A methionine lies partway along the first helix of the target, the hydrogenase maturation factor HypA from Bacillota. The site considered here takes in that helix and a strand near the other end of the chain.

Target sequence: MHELGICDALLKMLRNVAEEDQLQNVQSITVEVGTLSGVVPRFLSDCWQAVIDGTEFAAVDMIVETVEGEAQCIECGERFVADLERLRCPSCGGNKLTPVSGTDLTLKEILDAN

The binder is a nanobody (VHH), which starts as: QLQLVESGGGLVQPGGSLRLSCAASGFRFLDSSMAWVRQPHGKGLEYIAQIPGEGFIKYYSDSVKGRFTISRDNAKNTLYLQMNSLKPEDTAMYYCAKSTDSDPDDISYKGQGTQVTVSS

Residues are numbered sequentially along each chain, not by an antibody scheme. Nothing here is measured: all structures and effects on binding are a model's predictions. Each mutant is made from the best design so far, the incumbent, and compared with it. The first incumbent has no reliable placement on the target.

## Mutant 1

Q: What comes of tyrosine in place of the binder's Asp105?

A: The mutant scores below the incumbent and is dropped. A small acid becomes a large aromatic group, but neither design docks convincingly, so contacts cannot explain the difference.

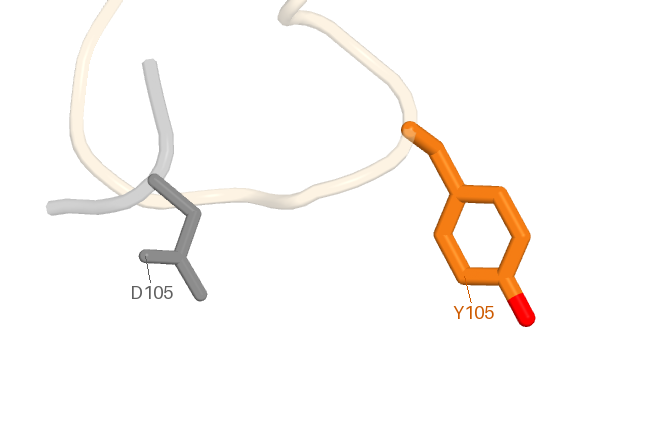
Tyrosine (orange) in place of Asp105 (gray), with the old binder laid onto the new pose; target residues, blue in other close-ups, are too distant to be drawn. Here and below, any dashes link polar atoms that lie close in one sampled model; the discussion ignores those that don't recur across predictions.

## Mutant 2

Q: How does the binder fare with asparagine in place of Pro52?

A: It is strongly favored by the calculation and becomes the incumbent. The binder now has a credible pose, with Asn52 grazing the target's Met13. So light a contact seems too little to explain the gain. Proline restricts the backbone and lacks an amide hydrogen, so its removal may let this segment take a shape that suits the target.

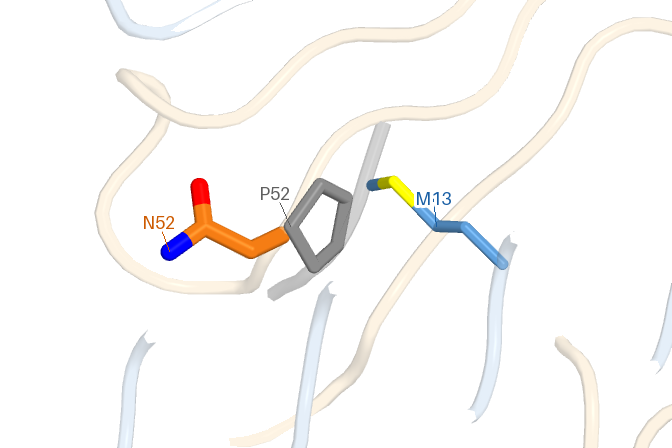
Asparagine in place of Pro52, beside the target's Met13.

## Mutant 3

Q: What if the binder takes proline in place of Asn52 and aspartate in place of Pro104?

A: The pair scores far below the incumbent. Asn52 had brushed the target's Met13, and Pro104 its Lys12, Arg15 and Asn16; now no dependable pose remains. The return of proline is a likely cause, given the starting design, though the aspartate may contribute. Neither replacement is kept.

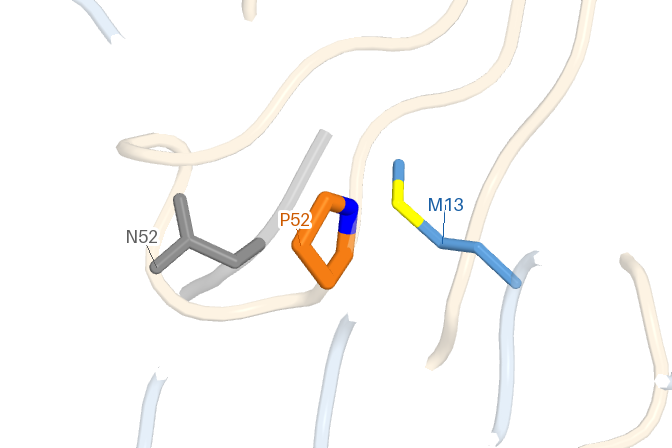
Proline in place of Asn52, with the target's Met13.

## Mutant 4

Q: What follows from aspartate in place of Ser102 and glycine in place of Asp105 in the binder?

A: This mutant scores above the incumbent, and both replacements carry forward. Asp105 had pressed against the target's Glu19, putting like charges together. Gly105 has no charge and only skims the target's Asn16 and Glu19. Position 102 makes no lasting contact in either form. Relief of repulsion is plausible, but the replacements' effects cannot be separated.

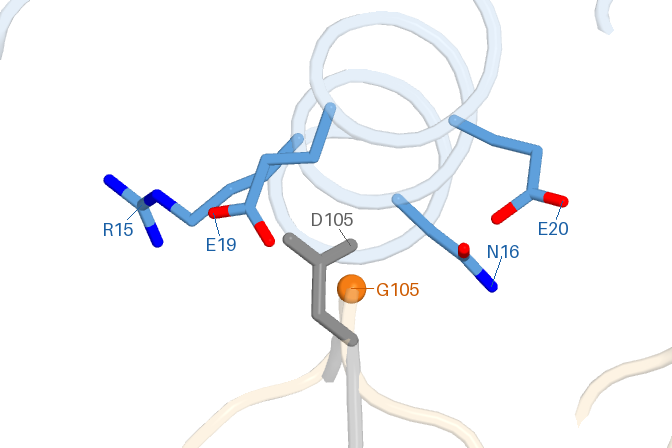
Glycine in place of Asp105, near the target's Arg15, Asn16, Glu19 and Glu20.

## Mutant 5

Q: Where do threonine in place of Arg28 and glycine in place of Asp106 leave the binder?

A: It scores about level with the incumbent, which stays. Neither old residue holds a contact with the target, nor does Thr28. The backbone of Gly106 hydrogen-bonds to the target's Asn16, and the binder's Asp103 is no longer close to the like charge of the target's Glu19. These changes look helpful, so the contacts do not explain the tie.

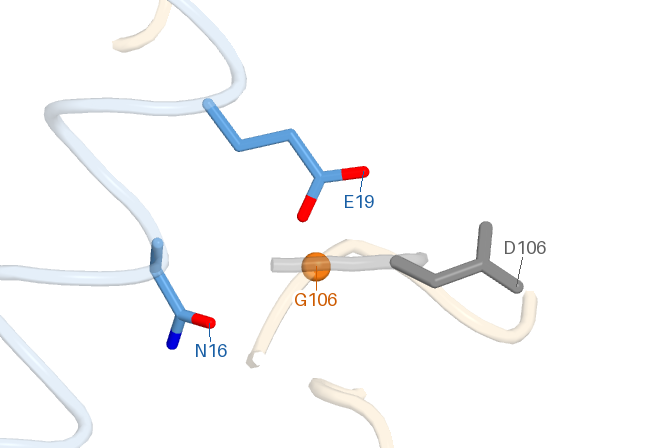
Glycine in place of Asp106, with the target's Asn16 and Glu19.

## Mutant 6

Q: What is the effect of leucine in place of the binder's Ile51, together with phenylalanine in place of its Lys58?

A: The calculation heavily disfavors the pair, and it is discarded. Ile51 had only grazed the target's Met13. Lys58 had rested on the target's Asp104 in a salt bridge, while its backbone paired with those of the target's Leu105 and Leu107. The mutant cannot be placed reliably. Phenylalanine cannot form that bridge, which may matter, but Leu51 could share the blame.

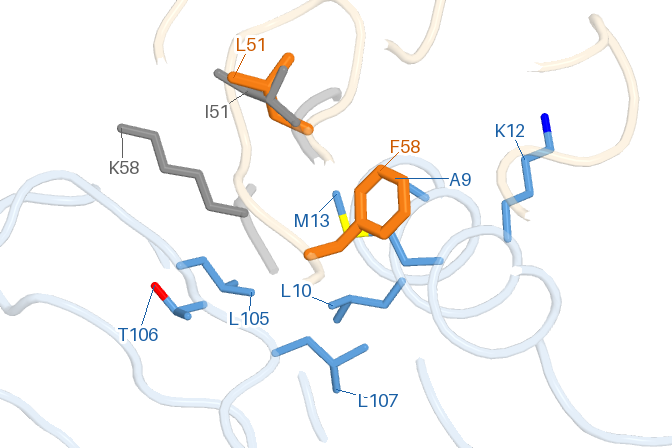
Phenylalanine in place of Lys58 and leucine in place of Ile51, laid onto the earlier pose, with target residues including Met13, Leu105 and Leu107.

## Mutant 7

Q: How does serine in place of the binder's Asn52 compare?

A: Serine scores below asparagine, which is retained. Both just reach the target's Met13, and the differences lie elsewhere: the binder's Phe56 gains packing against the target's Ser37, Val39 and Asp104, while its Lys58 stops packing on that aspartate. Position 52 may therefore influence how the following residues sit, and avoiding proline appears to be only part of its job.

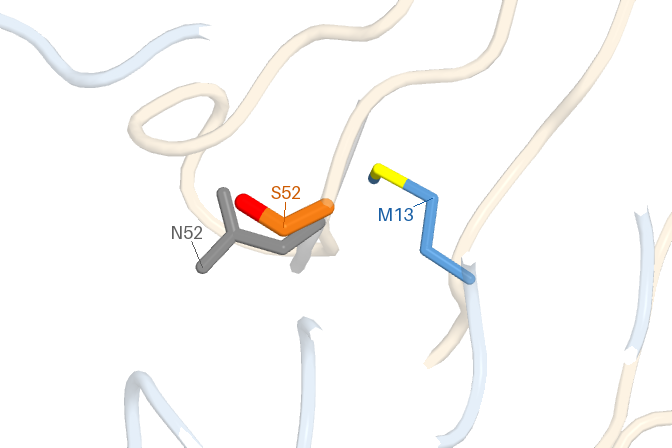
Serine in place of Asn52, next to the target's Met13.

## Mutant 8

Q: What does asparagine in place of the binder's Ser99 do?

A: The calculation has no clear preference, so serine stays. Either small polar side chain makes only glancing contact with the target's Asn16, which fits the even result.

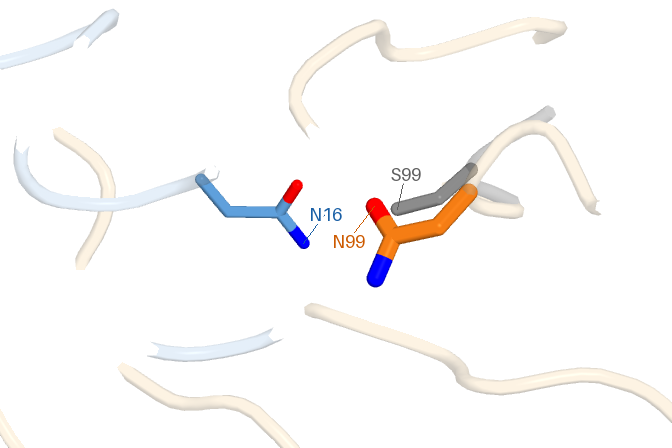
Asparagine in place of Ser99, with the target's Asn16.

## Mutant 9

Q: What happens with glycine in place of the binder's Asp106 alone?

A: The replacement is favored by the calculation and joins the incumbent. Where aspartate had no stable contact, the glycine backbone hydrogen-bonds to the target's Asn16. The binder's Gln50 gains a hydrogen bond to the backbone of the target's Met13, and the binder's Asp103 no longer sits near the target's Glu19. Glycine's flexibility and lack of charge may help the loop settle against the helix. Mutant 5 differs only by Thr28, which suggests that this replacement cancelled the benefit there.

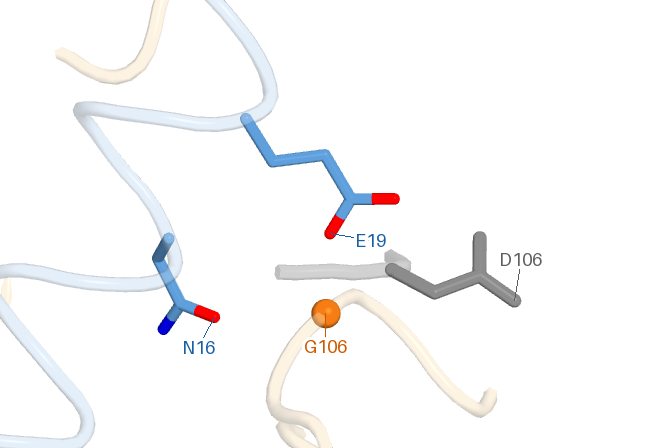
Glycine in place of Asp106, beside the target's Asn16 and Glu19.

## Mutant 10

Q: How does the binder respond to phenylalanine in place of Gln50 and valine in place of Ile51?

A: It scores far below the incumbent, and neither replacement survives. Phe50 still lies against the target's Met13, but a phenyl ring cannot reproduce glutamine's hydrogen bonds to that residue's backbone and to Asn16. Val51 loses isoleucine's faint touch on Met13. The binder's Tyr47 and Ile57 also come off the target's Asn16 and Leu10 respectively, while its Tyr60 and Pro104 gain packing on the target's Thr106 and Lys12. The lost hydrogen bonds are a reasonable suspect, though neither replacement is tested alone.

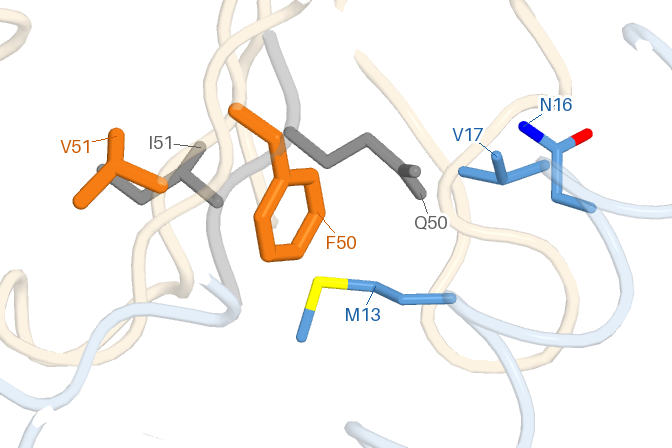
Phenylalanine in place of Gln50 and valine in place of Ile51, with the target's Met13, Asn16 and Val17.

## Mutant 11

Q: What results from proline in place of Gly53 and glutamate in place of Asp101 in the binder?

A: The pair is disfavored by the calculation and set aside. Asp101 had scarcely reached the target's Lys12, whereas the longer glutamate packs against it and forms a salt bridge. Position 53 has no persistent contact either way. At the target's Met13, the binder's Tyr59 gains packing but its Gln50 loses the hydrogen bond to the backbone. That loss, or strain from proline, may outweigh the new bridge.

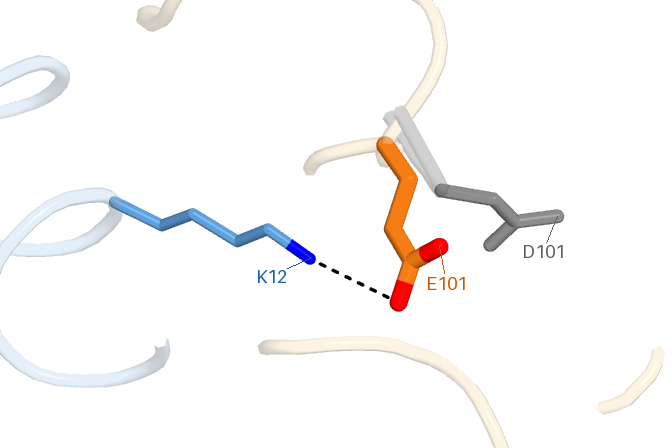
Glutamate in place of Asp101, with the target's Lys12.

## Mutant 12

Q: What about leucine in place of the binder's Tyr59?

A: Leucine scores far below tyrosine and is not kept. Tyr59 lies against Val17 on the target's helix and Leu107 on its strand, and the mutant has no trustworthy pose. Leucine is also hydrophobic, but it probably lacks the reach and flat surface to span the two.

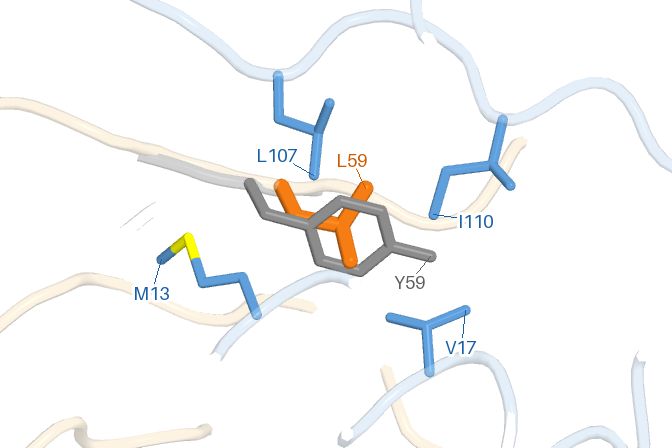
Leucine in place of Tyr59, among the target's Met13, Val17, Leu107 and Ile110.

## Mutant 13

Q: How does isoleucine in place of the binder's Lys58 turn out?

A: It is strongly disfavored by the calculation, so lysine remains. Isoleucine preserves the packing on the target's Asp104 and the backbone pairing with its Leu105 and Leu107, but the salt bridge is gone. This points to the positive charge as important, in keeping with mutant 6.

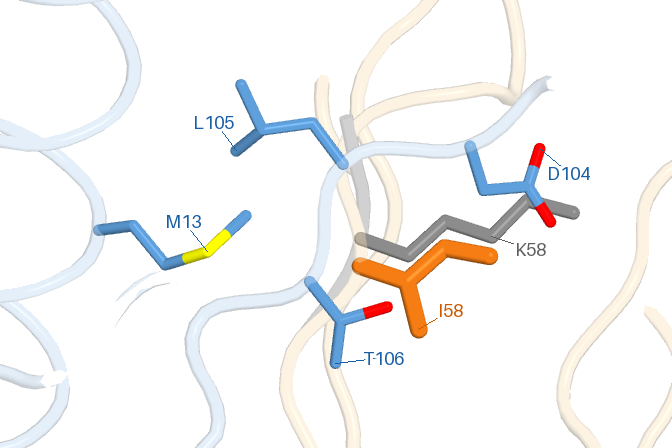
Isoleucine in place of Lys58, with the target's Met13, Asp104, Leu105 and Thr106.

## Mutant 14

Q: What changes with proline in place of the binder's Ile57?

A: The mutant scores far below the incumbent and is dropped. Ile57 had nestled against Ile6, Leu10 and Met13, a hydrophobic face of the target's helix. Proline holds none of these contacts, and the pose moves. The binder also loses Tyr47's packing on Asn16, Gln50's hydrogen bond to Met13 and Phe56's backbone pairing with Leu105. Proline likely both removes a hydrophobic anchor and distorts the binder's strand.

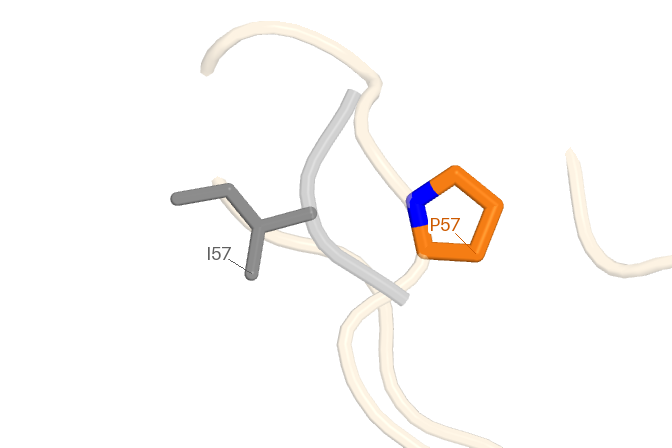
Proline in place of Ile57, with the old binder laid onto the new pose and no target residue near enough to draw.

## Mutant 15

Q: Where does alanine in place of the binder's Ser32 land?

A: It scores below the incumbent, and serine stays. Neither residue engages the target consistently, so the contacts leave the result unexplained.

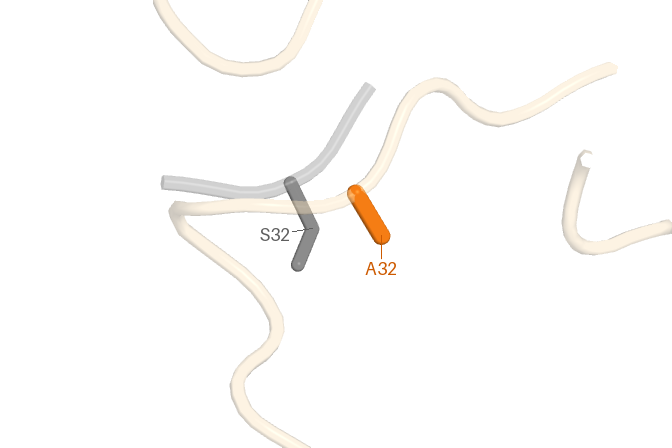
Alanine in place of Ser32, with no target residue close enough to show.

## Mutant 16

Q: What does the calculation make of isoleucine in place of the binder's Asp101?

A: Isoleucine is disfavored by a wide margin, and aspartate is retained. Both only brush the target's Lys12. Elsewhere the binder's Tyr59 gains packing on the target's Met13, but its Tyr47 leaves Asn16 and its Gln50 loses the hydrogen bond to the Met13 backbone. Mutant 11 shows a similar rearrangement, so Asp101 may act indirectly, by shaping its loop.

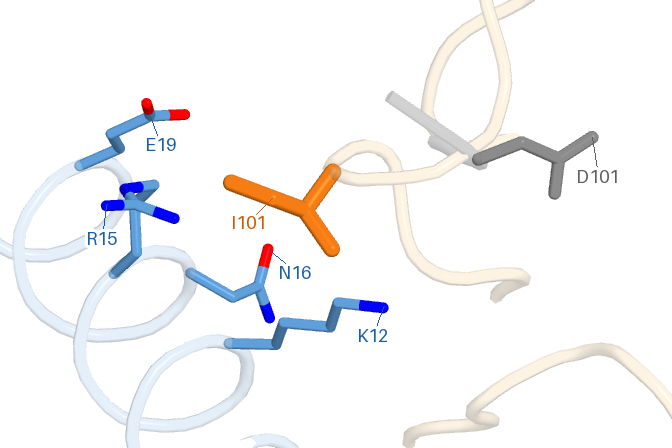
Isoleucine in place of Asp101, with the old binder laid onto the new pose, near the target's Lys12, Arg15, Asn16 and Glu19.

## The resulting design

The best design overall is mutant 9: QLQLVESGGGLVQPGGSLRLSCAASGFRFLDSSMAWVRQPHGKGLEYIAQINGEGFIKYYSDSVKGRFTISRDNAKNTLYLQMNSLKPEDTAMYYCAKSTDDDPGGISYKGQGTQVTVSS

It carries asparagine in place of Pro52, aspartate in place of Ser102, and glycine in place of both Asp105 and Asp106. It scores far above the starting design, and its interface is predicted with moderate confidence.

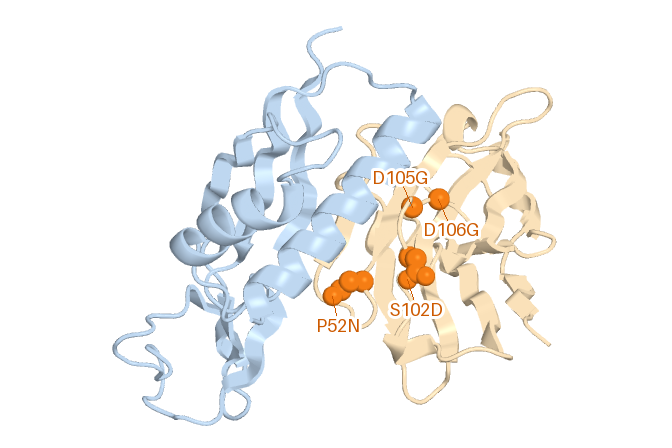
The final complex, with the target pale blue, the binder pale orange and the side chains that differ from the start as orange spheres.

## What this target wants

The predictions favor a binder whose residues 56 to 59 pair with the target's strand while covering its helix. Phe56 rests on the target's His2 and Ile6 and pairs with its Leu105. The preferred neighbors are a branched hydrophobic side chain at 57, a positive one at 58 facing the target's Asp104, and an aromatic one at 59 spanning its Val17 and Leu107.

Along the helix, the predictions favor a hydrogen-bonding glutamine at binder position 50, reaching the target's Met13 and Asn16. The binder's Tyr47 lies on the target's Asn16 and Glu20, and its Lys65 bonds to the backbone of the target's Lys108, though neither is varied here. In supporting roles, the favored design has asparagine at 52, serine at 32, aspartate at 101 and glycines at 105 and 106.

The predictions argue against proline at 52 or 57, an uncharged residue at 58, and acids crowding the target's Glu19. They also suggest that a new salt bridge or packing contact is a poor trade when Gln50 loses its hydrogen bond to the helix backbone.